# Nanobody mutants against co-chaperonin GroES

The target is a viral co-chaperonin, GroES.

Target sequence: MKQFKPIGDRVLVQEFEVEQDKKTASGIIIPSTAAAEDIKMGKVVAVGPGLYTQNGVLIPMTVTVGDEVALPPYSQAQEVKVGDETYTLYRESELLGTFHETND

Starting nanobody, numbered sequentially: QVQLQESGGGLVQPGGSLRLSCAASGRIPSMFLASWFRQAPGKEREFVAVATPKGALTFYADSVQGRFTVSRDDAKNTVYLQMNSLKPEDTAVYYCAIQNIYRTGSGYDYWGQGTQVTVSA

A model of the two together, with the target as the first chain:
């Protein structure tokens, strides 16, 4: 079993596949007509430590493992293949947003 | 659909060790992240460790790197967290999670009830 530790502000993501009707982590049902124009989404698997300012102060990451994130439609994100699984490496600044359940 | 039960928590002295277990039952997804989070009183829940499907990769929070080891026994549907060199700062309720990365995109994350770990002199 290998440990993967992203460097800097990198985030390892498992991208979701699009399906006919989608349901977010909050339980909202997204109709199939909206799905045809979907924002790419995925689950955060690993998170780097963040970036340092020129004064050596850490700018910490805002995402954590398990966050559901919206992804840019066009990116040069690097793929990381492990066994039969493919993950995609993003910079945190490339992520469009996170989804959270409102009642928990 | 999925129920998680943590065990193995308790009171331990600094420098001590504990092994947490998380037994999963029900309709367990074929592909999931097995992870541990913790929450100290008055603080937000924070990530501790994760093992990807089939144990391909592990990832740890910096605060526990080198001291904690996550593992999974998929034949027994059990997730483990070996905690060594425990510090008072590790005192928290520890939660096991099965986080869905299944390609259908409609799955839920499942959480256990938590087990208390207390590290004090």
């Amino acid at each position: 079993m290998k440990q993967f530790k992203p460097i800097g502000d990198r985030v390892l993501v498992q991208e979701f596949e699009v399906e006919q009707d989608k349901k977010t982590a909050s339980g909202i049902i997204i109709p199939s007509t909206a799905a045809a124009e979907d924002i790419k989404m995925g689950k955060v698997v690993a998170v780097g430590p963040g970036l340092y300012t020129q004064n050596g102060v850490l700018i910490p990451m805002t995402v954590t493992v398990g966050d559901e994130v919206a992804l840019p439609p066009y990116s040069q994100a690097q793929e990381v293949k492990v066994g039969d699984e493919t993950y995609t490496l993003y910079r945190e600044s490339e992520l469009l947003g996170t989804f959270h359940e409102t009642n928990d | 659909q999925v129920q998680l039960q943590e065990s193995g928590g308790g009171l331990v002295q600094p420098g001590g060790s504990l092994r947490l277990s998380c037994a999963a039952s029900g309709r367990i997804p074929s592909m999931f992240l097995a992870s541990w989070f913790r929450q100290a009183p008055g603080k937000e829940r924070e990530f501790v460790a994760v093992a990807t499907p089939k144990g391909a990769l592990t990832f740890y929070a910096d605060s526990v790197q080198g001291r904690f080891t996550v593992s999974r026994d998929d034949a027994k549907n059990t997730v483990y967290l070996q905690m060594n060199s425990l510090k008072p700062e590790d005192t928290a309720v520890y939660y096991c999670a099965i986080q869905n990365i299944y390609r259908t995109g409609s799955g839920y994350d499942y959480w256990g009830q938590g087990t208390q770990v207390t590290v004090s002199a």

None of these binders has been made or tested, so all structures and binding effects are predictions.

## M to R at position 31, L to R at 33, F to L at 59

Binder M31 grazes target E85, L33 rests on target V45, and F59 lies against target K5, P6, A46, V47 and V65. How do these mutations affect affinity?

Prediction: Affinity decreases sharply, and no reliable pose emerges. Adding charge beside a valine and shrinking a well-packed ring could each be costly.

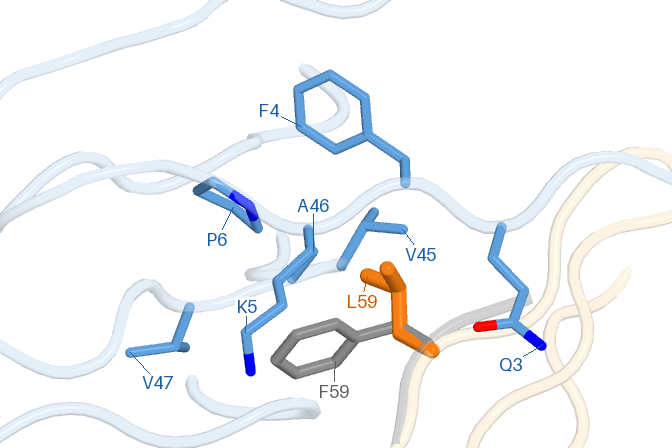
F to L at position 59 near target P6 and V47, overlaid on the earlier pose (old side chain gray, new orange, target blue). The close-ups each come from a single predicted structure, whose polar contacts are dashed; the text follows the consensus of the predictions, so the two can differ.

## T to V at position 52, P to R at 53, L to I at 57

In CDR2, T52 and P53 brush target Y87, while L57 contacts target F4 and V82. True or false: binding changes very little.

Prediction: False; it deteriorates greatly, leaving the pose uncertain. CDR2 may depend on precise side-chain shapes.

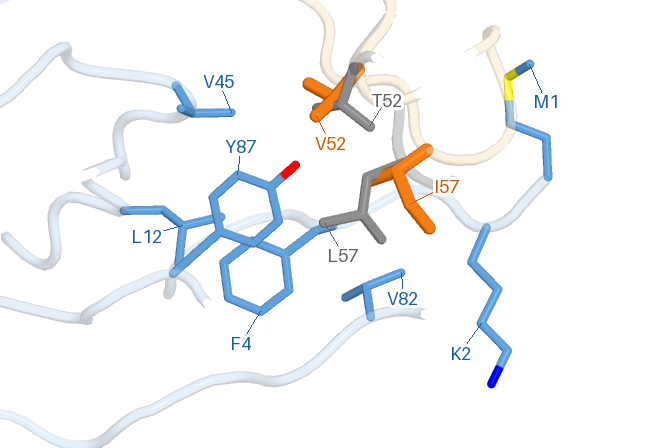
The mutations at 52 and 57 near target F4, V82 and Y87, overlaid on the earlier pose.

## Q to L at position 99, R to G at 103

In CDR3, Q99 skims target G66, and R103 skims target E17. Does this mutant attach better?

Prediction: Yes, and it becomes the running best. L99 packs against target K43 and G66, and the G103 backbone hydrogen-bonds to K43. CDR2 gains packing on target Q14 and E85, while I101 leaves Q14. A nonpolar leucine and a flexible glycine may together help the loop settle.

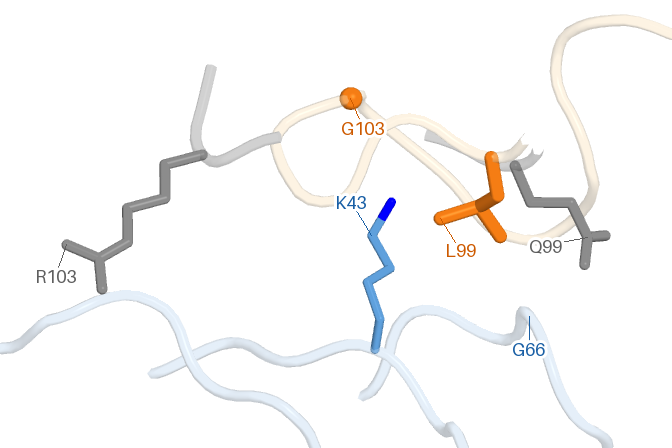
The mutations at 99 and 103 beside target K43 and G66, with the old binder overlaid on the new pose.

## L to M at position 33, P to K at 53

Binder L33 touches target V45, and P53 now meets target Q14. What is your verdict?

Prediction: Very unfavourable, with no dependable pose. Both replacements are more flexible, which may loosen the fit.

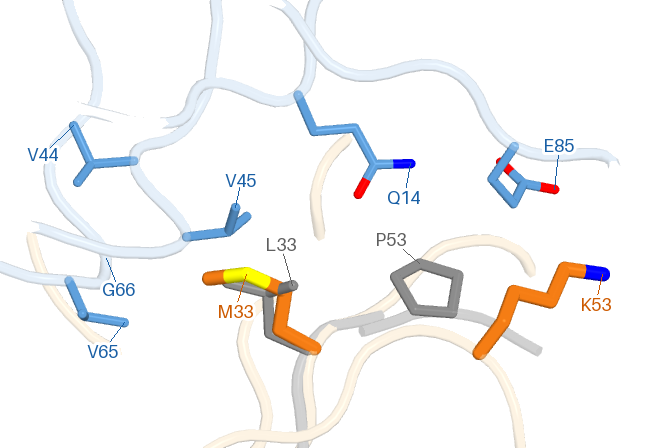
The mutations at 33 and 53 near target Q14 and V45, overlaid on the earlier pose.

## L to K at position 33, S to Y at 106

Binder L33 covers target V45. In CDR3, S106 nestles against target D67 and H100 and hydrogen-bonds to the backbone of target E68 and F99. Is this pair expected to enhance or reduce affinity?

Prediction: Strongly reducing; the pose becomes unclear. Lysine probably suits the valine poorly, and tyrosine may crowd the serine's site.

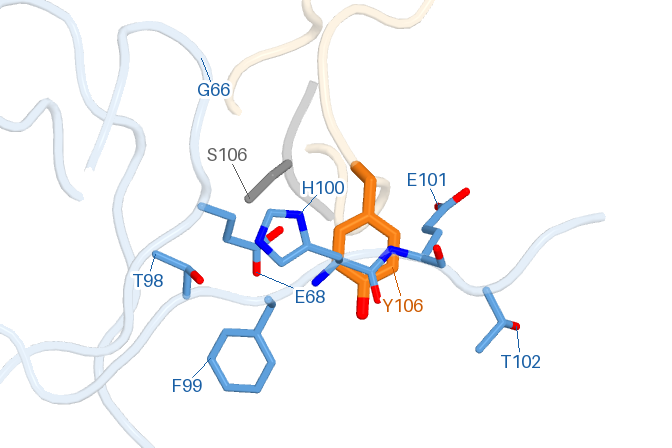
S to Y at position 106 near target E68, F99 and H100, overlaid on the earlier pose.

## K to G at position 54, N to S at 100

Binder K54 forms a salt bridge with target E85, and the N100 backbone hydrogen-bonds to target K43. Evaluate the effect on affinity.

Prediction: Affinity decreases. S100 keeps the backbone bond, but G54 makes no lasting contact. The pose shifts, costing CDR2 packing while CDR3 gains contacts with target Q14 and K43. The lost charge is the likelier cause.

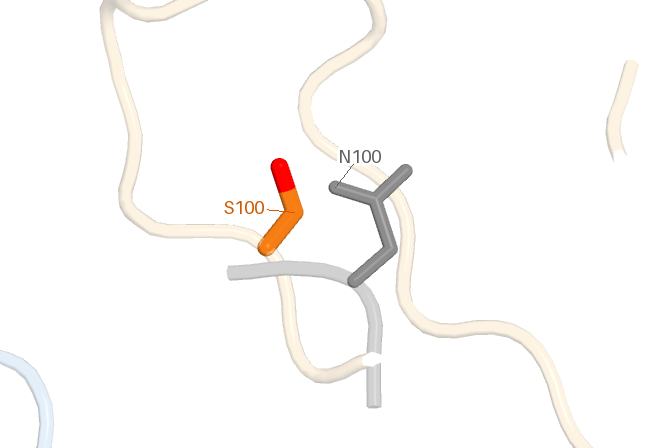
N to S at position 100, with no target residue near enough to draw.

## M to R at position 31, A to F at 56, N to S at 100

Binder M31 grazes target Q14 and E85, A56 touches target V82, E85 and Y87, and N100 bonds to target K43. True or false: binding stays close to that of the running best.

Prediction: False; binding improves, and this becomes the running best. R31 pairs with target E85, and K54 with target D84. F56 packs on target V82 and G83 and bonds backbone to backbone with target K2, while S100 retains the K43 bond. Charge pairing and added nonpolar surface plausibly help, though no mutation is isolated.

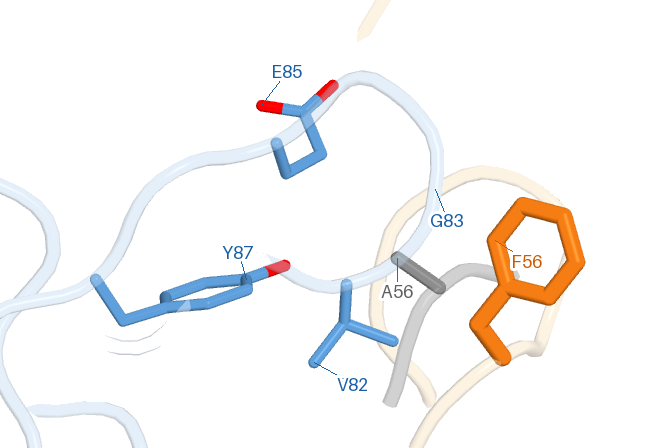
A to F at position 56 beside target V82, G83, E85 and Y87.

## G to D at position 55, F to L at 56

Binder G55 hardly reaches target M1, while F56 contacts target K2, V82 and G83. Does this mutant attach better?

Prediction: No, about as before, so the running best stays. D55 packs on M1, and R31 gains a salt bridge with target E17. L56 loses G83 but keeps V82 and the K2 backbone bond, suggesting that a ring is not essential here.

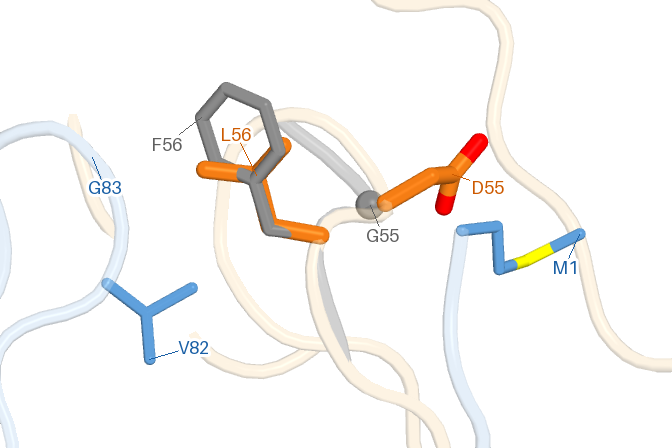
The mutations at 55 and 56 beside target M1, V82 and G83.

## R to M at position 31, K to S at 54, I to L at 101

Binder R31 and K54 pair with target E85 and D84 respectively, and I101 rests on target Q14. What verdict would you give?

Prediction: Highly unfavourable, with no trustworthy pose. Removing both positive partners of this acidic loop probably contributes.

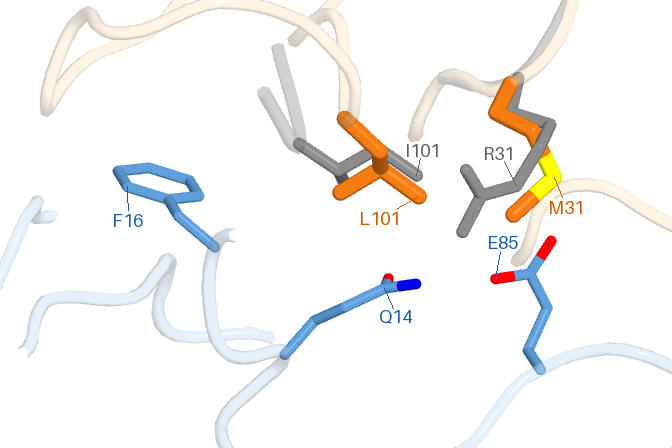
The mutations at 31 and 101 near target Q14 and E85, overlaid on the earlier pose.

## L to F at position 33, P to G at 53, Y to L at 102

Binder L33 contacts target V45, P53 contacts target E85, and Y102 skims target F16. Are these mutations expected to enhance or reduce affinity?

Prediction: Reducing. F33 extends to target Q14 and K43, the G53 backbone bonds to target Y87, and L102 remains peripheral. Binder F59 loses target K5. The added contacts do not explain the decline, though glycine may slacken CDR2.

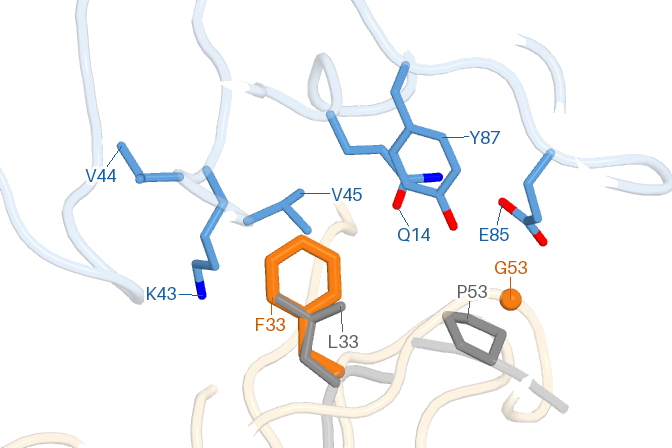
The mutations at 33 and 53 beside target Q14, K43, V45 and Y87.

## R to W at position 31, S to T at 100, I to R at 101

Binder R31 pairs with target E85, S100 bonds to target K43, and I101 touches target Q14. How does affinity respond?

Prediction: It decreases sharply. W31 hydrogen-bonds to E85, T100 keeps the backbone bond, and R101 forms salt bridges with target E17 and E85. Binder P53 leaves E85. Such plausible contacts leave the size of the drop unexplained.

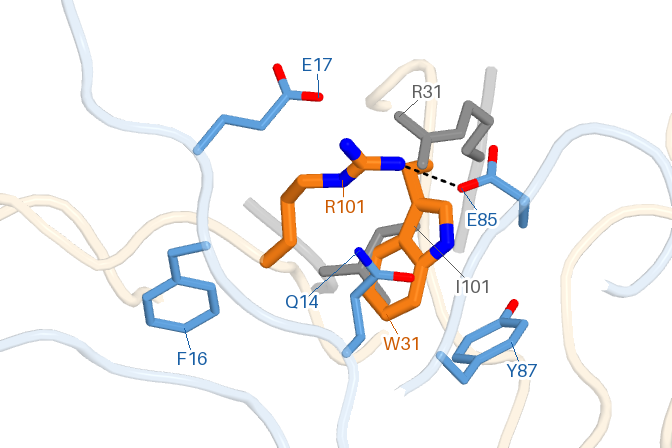
The mutations at 31 and 101 beside target Q14, E17 and E85.

## L to Y at position 33, T to Q at 58

Binder L33 sits on target V45. T58 touches target M1 and bonds backbone to backbone with target K2 and F4. True or false: binding barely changes.

Prediction: False; it deteriorates greatly. Y33 adds a hydrogen bond to target Q14, but Q58 keeps only the M1 contact. The F56 backbone bond and R31 salt bridge also disappear. Disrupted pairing with the target's N-terminal backbone probably matters.

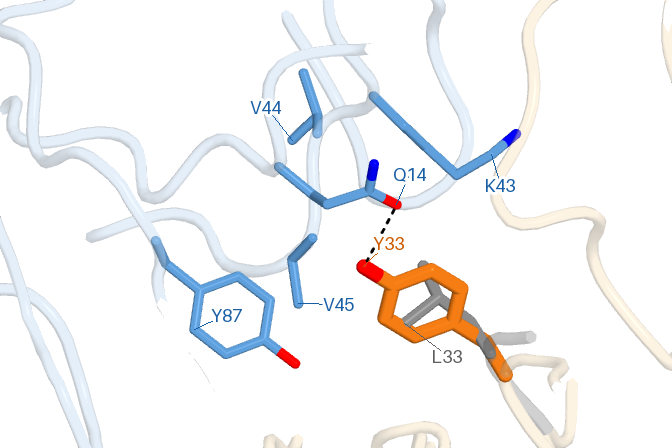
L to Y at position 33 beside target Q14, K43, V45 and Y87.

## F to E at position 59, L to W at 99, G to V at 103

Binder F59 covers the patch around target P6 and V47, L99 now just brushes target K43, V65 and G66, and G103 grazes target F16. Does this mutant attach better?

Prediction: No, far less well, and without a convincing pose. Glutamate likely suits the largely nonpolar patch badly, and the bulkier CDR3 residues may add strain.

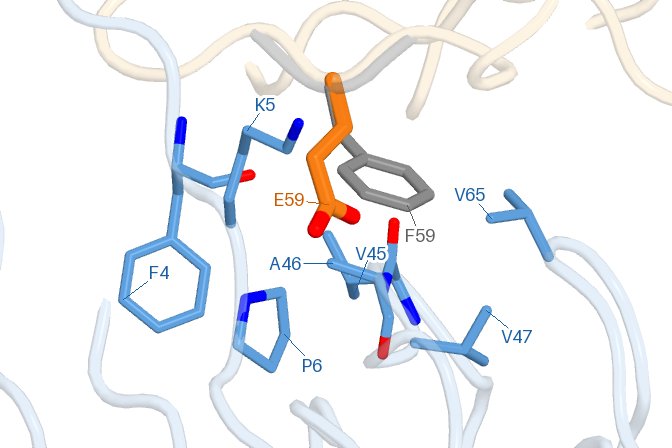
F to E at position 59 near target P6, V47 and V65, overlaid on the earlier pose.

## T to P at position 52, F to L at 59

Binder T52 leans on target Y87, and F59 on the patch around target P6. What is your verdict?

Prediction: Very unfavourable; no clear pose remains. Proline may distort CDR2, and leucine may underfill the patch.

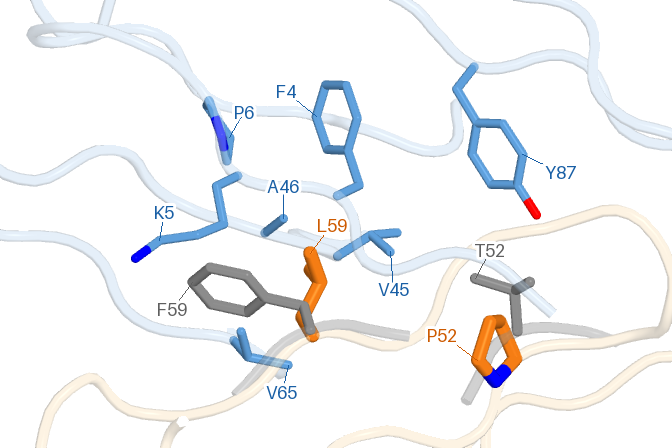
The mutations at 52 and 59 near target P6, V65 and Y87, overlaid on the earlier pose.

## G to D at position 55, D to Q at 109

Binder G55 skims target M1, and D109 in CDR3 forms a salt bridge with target K43. Is this pair expected to enhance or reduce affinity?

Prediction: Strongly reducing. D55 packs on M1, but neutral Q109 only grazes K43. Since D55 appeared earlier without net harm, the lost salt bridge is the likely cause.

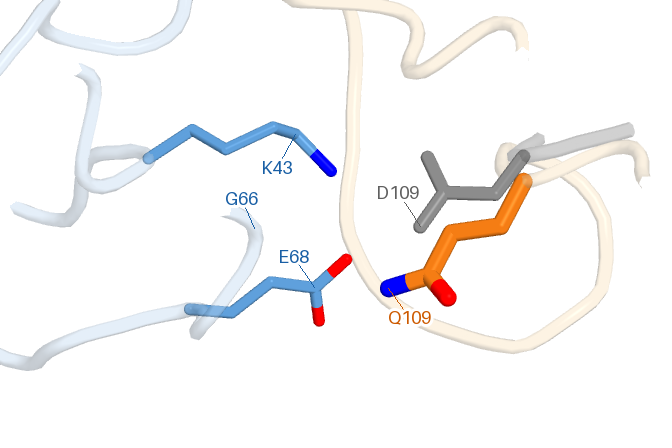
D to Q at position 109 beside target K43, G66 and E68.

## R to L at position 31, G to I at 55, F to G at 59

Binder R31 pairs with target E85, G55 lies near target M1, and F59 spans target P6 and V65. Evaluate the effect on affinity.

Prediction: Affinity falls steeply, with no reliable pose. Losing both a charge pair and the aromatic ring could account for this.

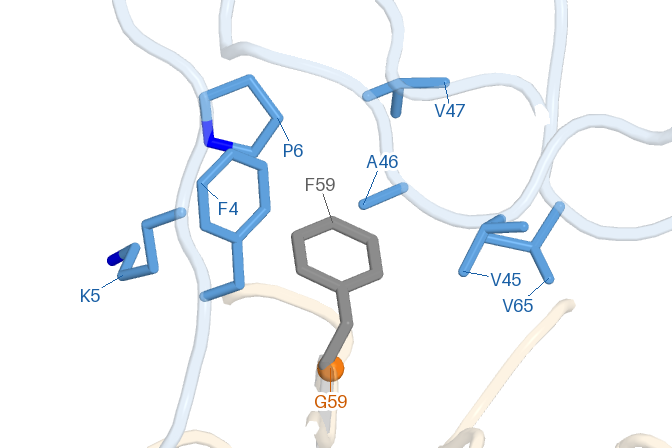
F to G at position 59 near target P6, V47 and V65, overlaid on the earlier pose.

## L to K at position 57, F to L at 59

Binder L57 rests on target V82, and F59 on the patch around target V47. True or false: binding changes very little.

Prediction: False; it deteriorates greatly, and the pose is uncertain. Both mutations probably weaken nonpolar packing.

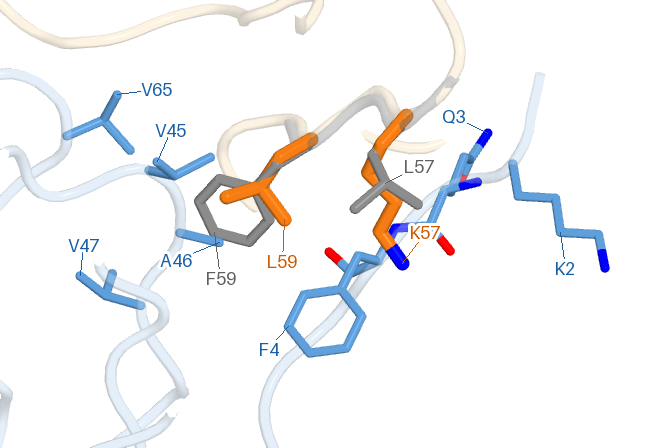
The mutations at 57 and 59 near target F4, V47 and V65, overlaid on the earlier pose.

## T to Y at position 52, P to E at 53

Binder T52 touches target Y87, and P53 touches target E85. Does this mutant attach better?

Prediction: No, much less well, with no dependable pose. Tyrosine may be too bulky, and glutamate may repel E85.

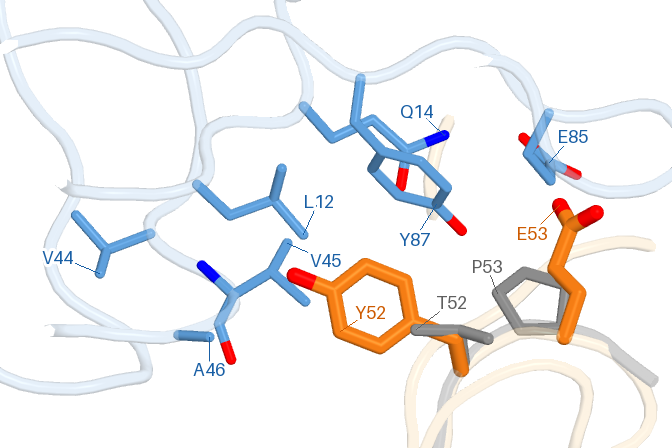
The mutations at 52 and 53 near target E85 and Y87, overlaid on the earlier pose.

## T to V at position 52, T to Y at 58

Binder T52 contacts target Y87, and T58 pairs with the backbone of target K2 and F4. What verdict would you give?

Prediction: Highly unfavourable, leaving no clear pose. Valine lacks threonine's hydroxyl, and tyrosine may obstruct the backbone pairing.

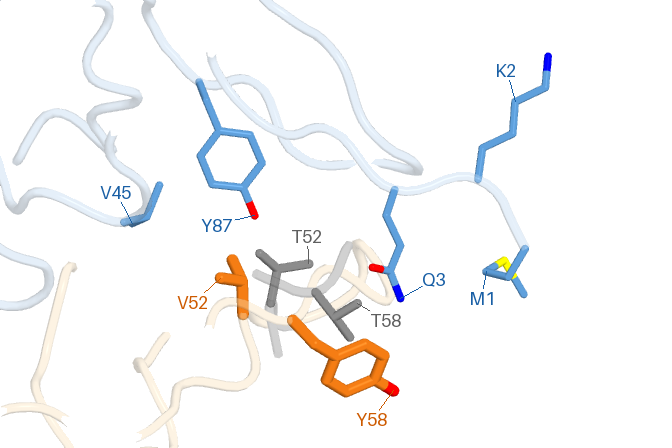
The mutations at 52 and 58 near target M1, K2 and Y87.

## What the predictions favor

The best design overall carries R31, F56, L99, S100 and G103: QVQLQESGGGLVQPGGSLRLSCAASGRIPSRFLASWFRQAPGKEREFVAVATPKGFLTFYADSVQGRFTVSRDDAKNTVYLQMNSLKPEDTAVYYCAILSIYGTGSGYDYWGQGTQVTVSA

It is predicted to bind far better than the starting nanobody, with moderate confidence in its interface.

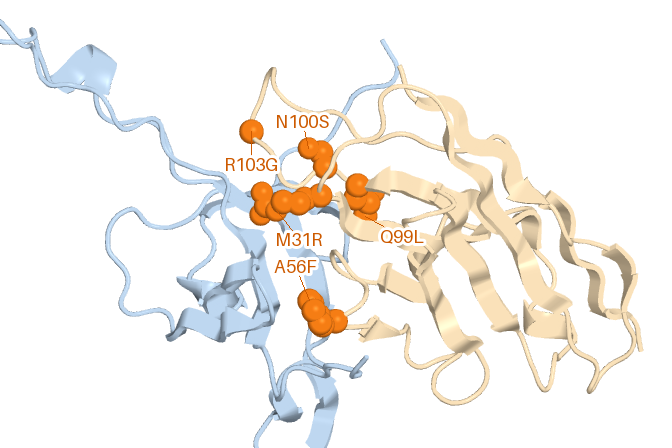
The final complex, with the target pale blue, the binder pale orange and the changed side chains as orange spheres.

The predictions favor a CDR2 that pairs with the backbone of target K2 and F4 through binder positions 56 and 58, with threonine at 58. Nonpolar packing accompanies it: F59 on the patch around target P6, V47 and V65, L57 and a sizeable hydrophobic residue at 56 on target V82, and L33 on target V45.

They also favor complementary charges: binder R31 and K54 facing target E85 and D84, and binder D109 facing target K43.

Avoid removing those charges, shrinking F59, enlarging T58, or replacing L33, T52 or P53. Every such mutant is predicted to bind less well, even when it adds contacts, although each combines several mutations and individual blame remains an inference.